The target is a DUF3870 domain-containing protein from Thermodesulfobacteriota, possibly a single domain of it.

Target sequence: MEEKERQRKIYKPRPGTLIFCGNSRLPENVTAKHVFGYFSVELEVDPVDFKIIDASCTLLPSLGEKVLLNALIGYEVEEGIESAVNEIEGRFFSTTKRAIIAAIEDAYRRYTDYLKEKGVDRE

Starting nanobody, numbered sequentially along the chain: QVQLVESGGGLVQAGGSLRLSCAASGITVSSSSMAWYRQDPGKQRALVARILKNGFLLYDDSVKGRFTISRDNAKNTVHLQMNSLKPEDTAVYYCNARDFKVRAEYWGQGTQVTVSS

All structures and binding outcomes described here are computed predictions, not measurements.

The first candidate makes the substitution G55D in the nanobody's CDR2, where the glycine forms a main-chain hydrogen bond with target E123. Predicted affinity falls, and no reliable binding pose emerges. Aspartate may be repelled by the target's acidic tail or restrict a backbone that needs glycine's flexibility.

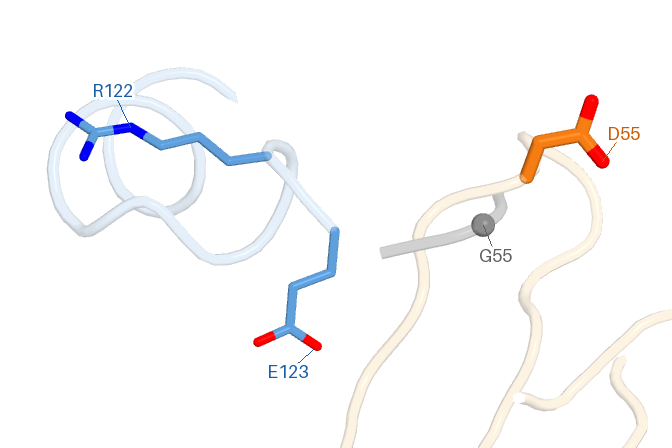
G55D near target R122 and E123, with the old side chain in gray, the new one in orange and target residues in blue. These views use one predicted model apiece and draw its polar contacts as dashes; the description keeps to bonds found in a majority of the models.

F100W enlarges a CDR3 residue that rests against target E79. Predicted affinity is essentially unchanged. The tryptophan reaches target G74, Y75 and E76 as well as E79, but the wider contact brings no evident gain, and the starting design remains the current lead.

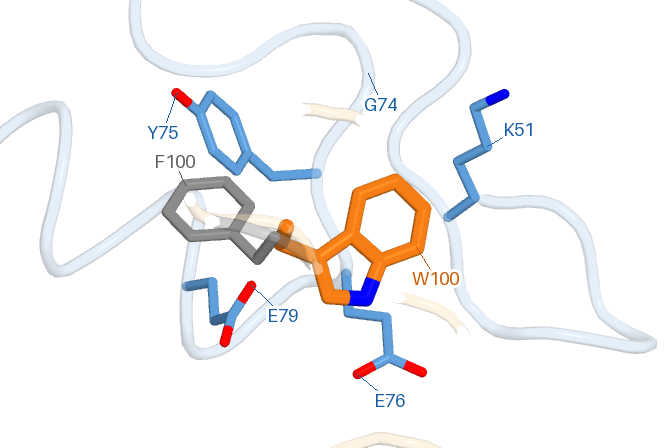
F100W with target K51, G74, Y75, E76 and E79.

L58Q replaces a CDR2 leucine that lies against target F50. The substitution is computed to be unfavorable, leaving the binder's placement uncertain. A polar amide is probably a poorer partner for the phenyl ring than leucine is.

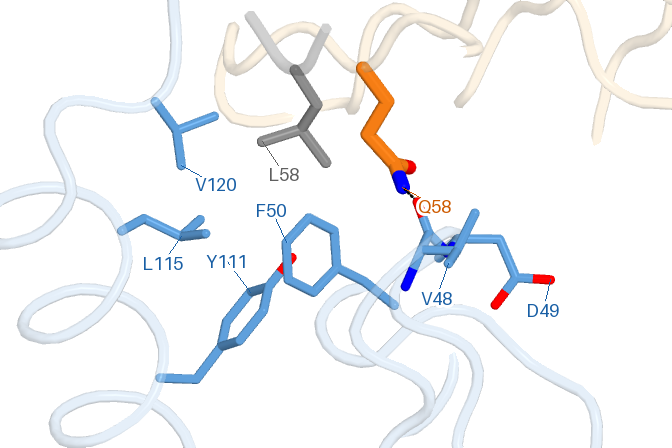
L58Q with target V48, F50, Y111 and L115.

F56H alters the CDR2 ring that contacts target L115, V120 and R122. Predicted affinity drops, and the complex cannot be modelled with confidence. The smaller, more polar histidine may cover this largely hydrophobic patch less well.

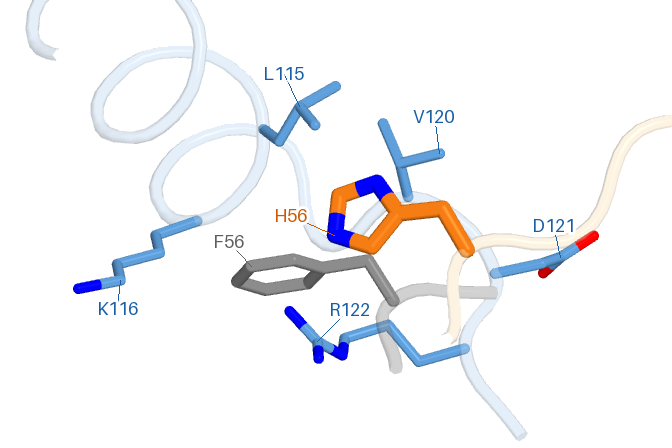
F56H with target L115, V120 and R122.

Next comes L52Y, at a CDR2 leucine touching target E76. It is computed to be unfavorable and yields no dependable pose. One possibility is that tyrosine is too bulky for the space between the loop and the target.

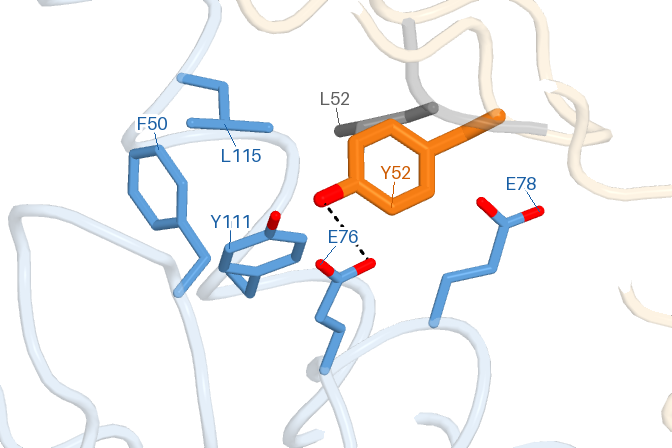
L52Y with target F50, E76, E78 and L115.

Y59W changes a CDR2 tyrosine that only grazes target D121. Predicted affinity declines, with no convincing model of the complex. So marginal a contact does not explain the loss.

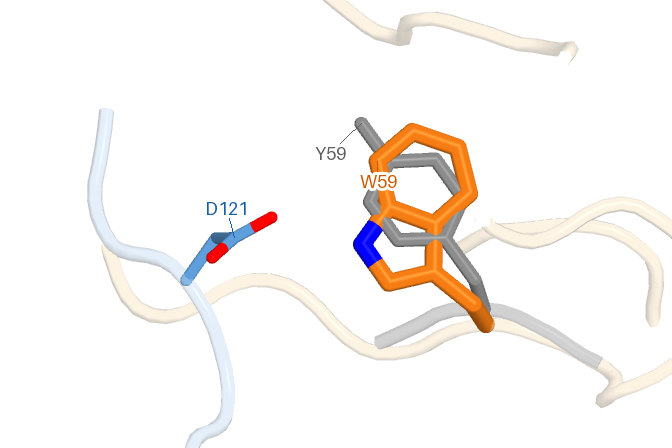
Y59W beside target D121.

F56Y+L57G changes two CDR2 neighbors. Binder F56 contacts target L115, V120 and R122, while L57 lies along target D121, R122 and E123 and shares a backbone hydrogen bond with D121. The pair is computed to be unfavorable, and the binding mode is unresolved. Glycine may loosen the backbone pairing, although this candidate cannot separate the two effects.

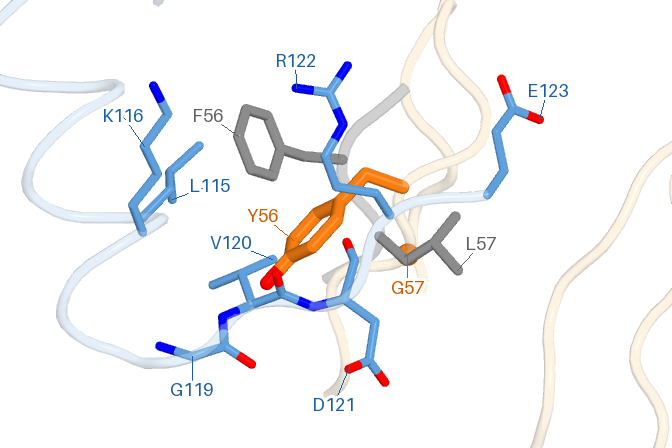
F56Y+L57G with target L115 and the stretch from G119 to E123.

K53V+F56Y combines the same tyrosine with replacement of a CDR2 lysine that touches target E78 and forms a salt bridge with target E82. Predicted affinity rises, and this candidate becomes the current lead. The pose shifts: V53 sits against target E78 and hydrogen-bonds to it through the backbone, a bond that binder N54 loses, and Y56 meets target L115, K116, G119 and R122. Binder S33 gains a hydrogen bond to target E78, R50 gains one to the backbone of target V48, and L52 now touches target F50. The new fit apparently outweighs the lost salt bridge, but neither substitution can be credited alone.

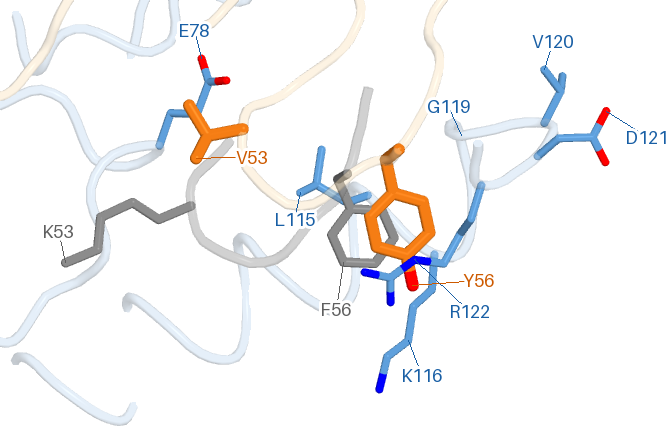
K53V+F56Y with target E78, L115, K116, G119 and R122.

L57G is then made by itself on the new lead, where the leucine contacts target D121 and pairs with its backbone. Predicted affinity falls sharply, and no credible pose remains. Although glycine can still form main-chain bonds, the side chain probably supplies packing and keeps the segment ordered. This may also account for the result of F56Y+L57G.

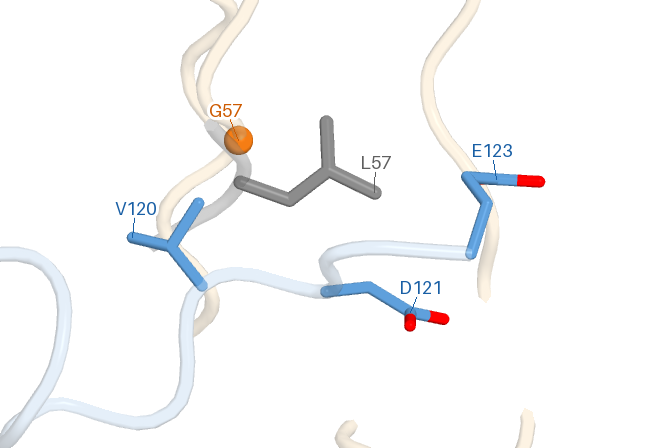
L57G with target V120, D121 and E123.

V53P+N54V replaces CDR2 residues whose backbones hydrogen-bond to target E78 and R122, respectively; V53 also leans on E78. The combination is computed to be strongly unfavorable and gives no trustworthy complex. Proline lacks an amide hydrogen, and a branched valine could distort the turn, so either might be responsible.

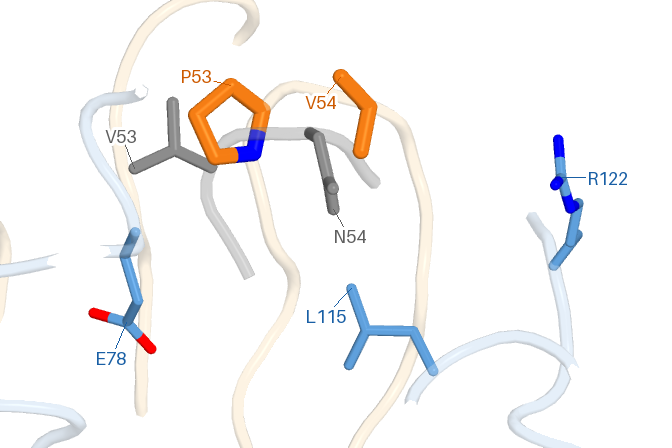
V53P+N54V with target E78, L115 and R122.

L57F+F100R changes the leucine paired with target D121 and the phenylalanine now spanning target E76, E78 and E79. Predicted affinity drops steeply, with the binder no longer reliably placed. Arginine might seem suited to these glutamates, but lost ring packing or crowding at position 57 could outweigh any attraction.

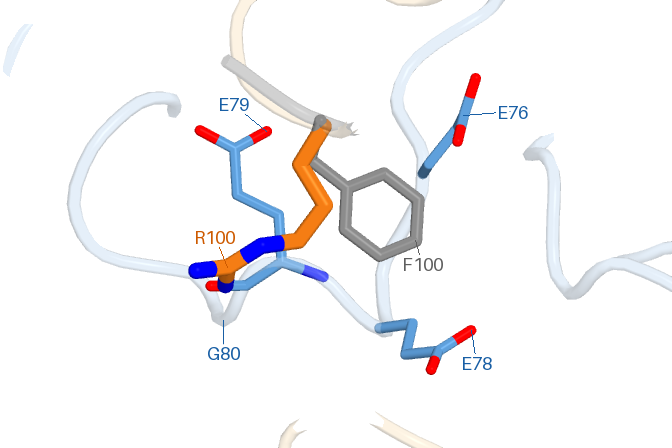
F100R with target E76, E78, E79 and G80.

In R50V+Y56D, the CDR2 arginine being replaced hydrogen-bonds to the backbone of target V48, and the tyrosine covers target L115, K116, G119 and R122. The result is computed to be highly unfavorable, and the pose is indeterminate. Valine cannot make the arginine's bond and aspartate offers little nonpolar surface; their separate costs are unknown.

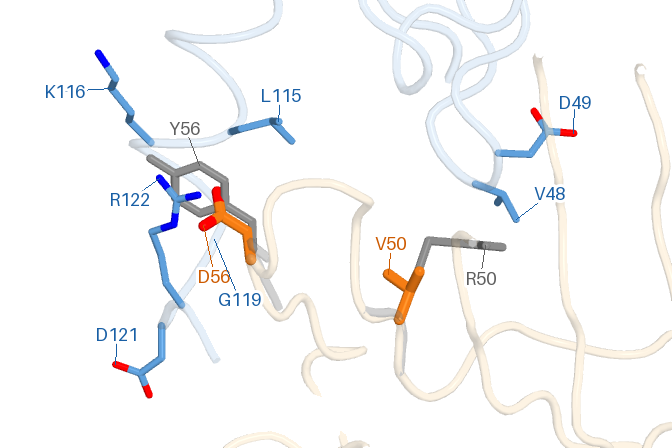
R50V+Y56D with target V48, L115, K116, G119 and R122.

N54Q lengthens a CDR2 residue whose contact is a backbone hydrogen bond to target R122. The substitution is computed to be favorable and joins the current lead. Glutamine keeps that bond, adds one to the backbone of target E78 and packs against target L115. The extra methylene likely gives the amide the reach it needs.

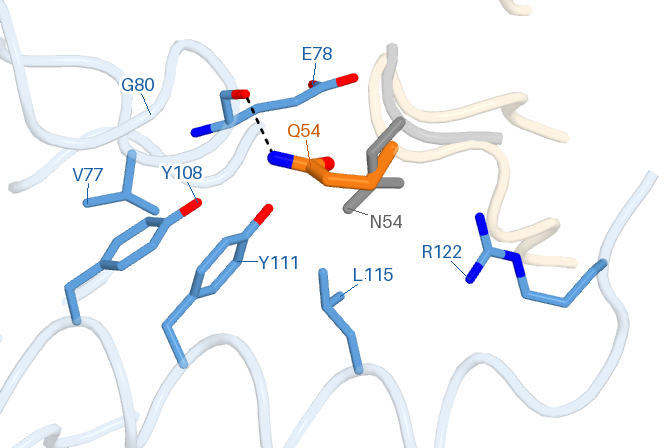
N54Q with target E78, Y111, L115 and R122.

Y56R+F100L removes two aromatic rings, one against target L115, K116 and R122 and the other against target E76, E78 and E79. Predicted affinity falls markedly, and no well-defined complex results. Arginine may be repelled by the basic neighbors, or leucine may cover too little surface.

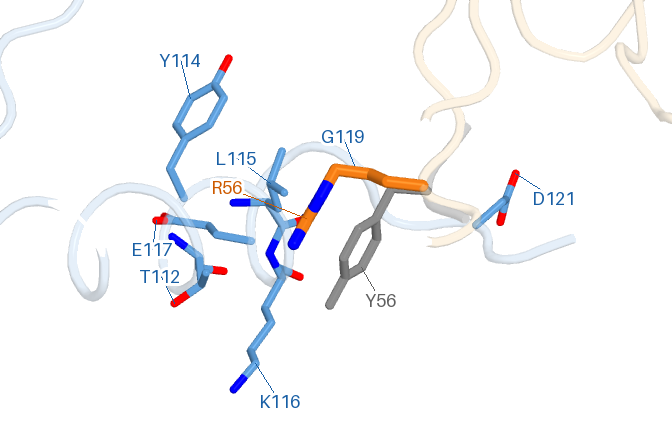
Y56R with target L115, K116, G119 and D121.

R50Y changes only the arginine bonded to the backbone of target V48. It is computed to be very unfavorable, leaving the docking uncertain. A rigid ring probably cannot reproduce that bond, and a positive charge facing an acidic surface is also lost.

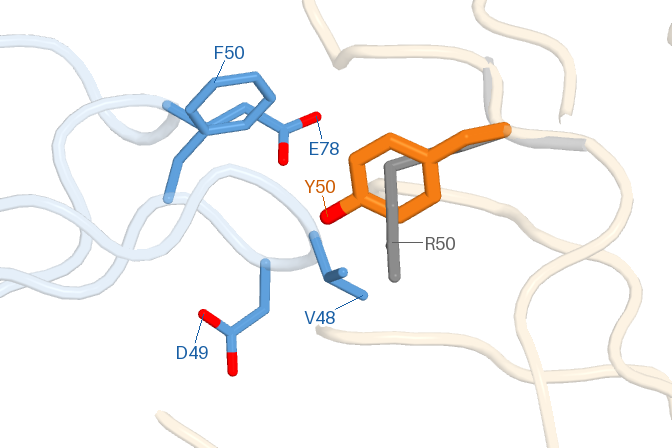
R50Y with target V48, D49, F50 and E78.

L52V shortens the leucine that now contacts target F50, E78 and L115. Predicted affinity rises substantially, and the substitution is retained. Valine keeps the E78 and L115 contacts but leaves F50. Binder Y37, in the framework, now meets target V48, and Q54 both packs against and hydrogen-bonds to target Y111, while L57 loses its packing with target D121. A smaller residue seems to let the surfaces settle together, consistent with the earlier response to tyrosine.

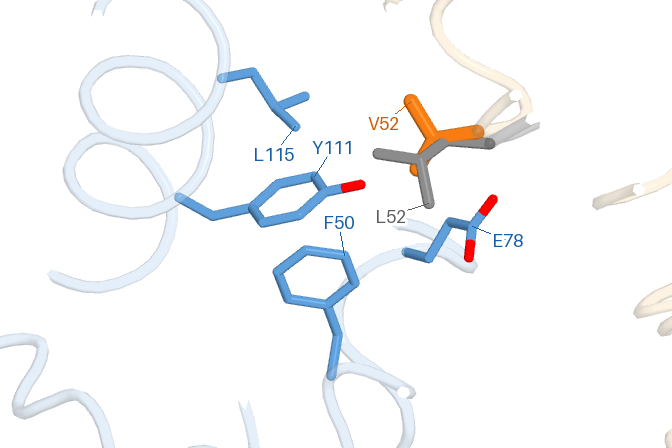
L52V with target F50, E78, Y111 and L115.

The best design overall carries L52V+K53V+N54Q+F56Y. Its predicted affinity is far above that of the start, although the modelled interface is only moderately confident.

Final sequence: QVQLVESGGGLVQAGGSLRLSCAASGITVSSSSMAWYRQDPGKQRALVARIVVQGYLLYDDSVKGRFTISRDNAKNTVHLQMNSLKPEDTAVYYCNARDFKVRAEYWGQGTQVTVSS

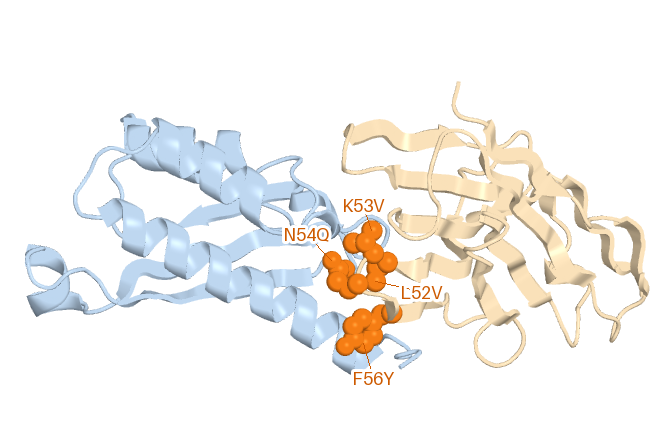
The final complex, with the target in pale blue, the binder in pale orange and side chains that differ from the start as orange spheres.

The predictions favor a binder whose CDR2 covers the target's hydrophobic F50, Y111 and L115 while hydrogen-bonding to E78 and the backbone of the C-terminal tail. On the binder, this means a compact valine at 52, a glutamine at 54 long enough to reach target E78 and Y111, and leucine at 58 against target F50. Valine at 53 and tyrosine at 56 are supported as a pair. G55 and L57 hold the tail, bonding in the final model to target R122 and V120, respectively, and R50 anchors the backbone of target V48. In CDR3, an aromatic residue at 100 lies across the target's acidic patch, with tryptophan offering no predicted advantage over phenylalanine. Binder R98 forms salt bridges to target E76 and E78, and R103 to E79, though neither arginine was varied.

The predictions disfavor tyrosine at binder position 50 or 52, aspartate at 55, histidine at 56, glycine at 57, glutamine at 58 and tryptophan at 59. Proline at 53, valine at 50 or 54, charged residues at 56, phenylalanine at 57 and nonaromatic residues at 100 also warrant caution, but appear only in paired substitutions.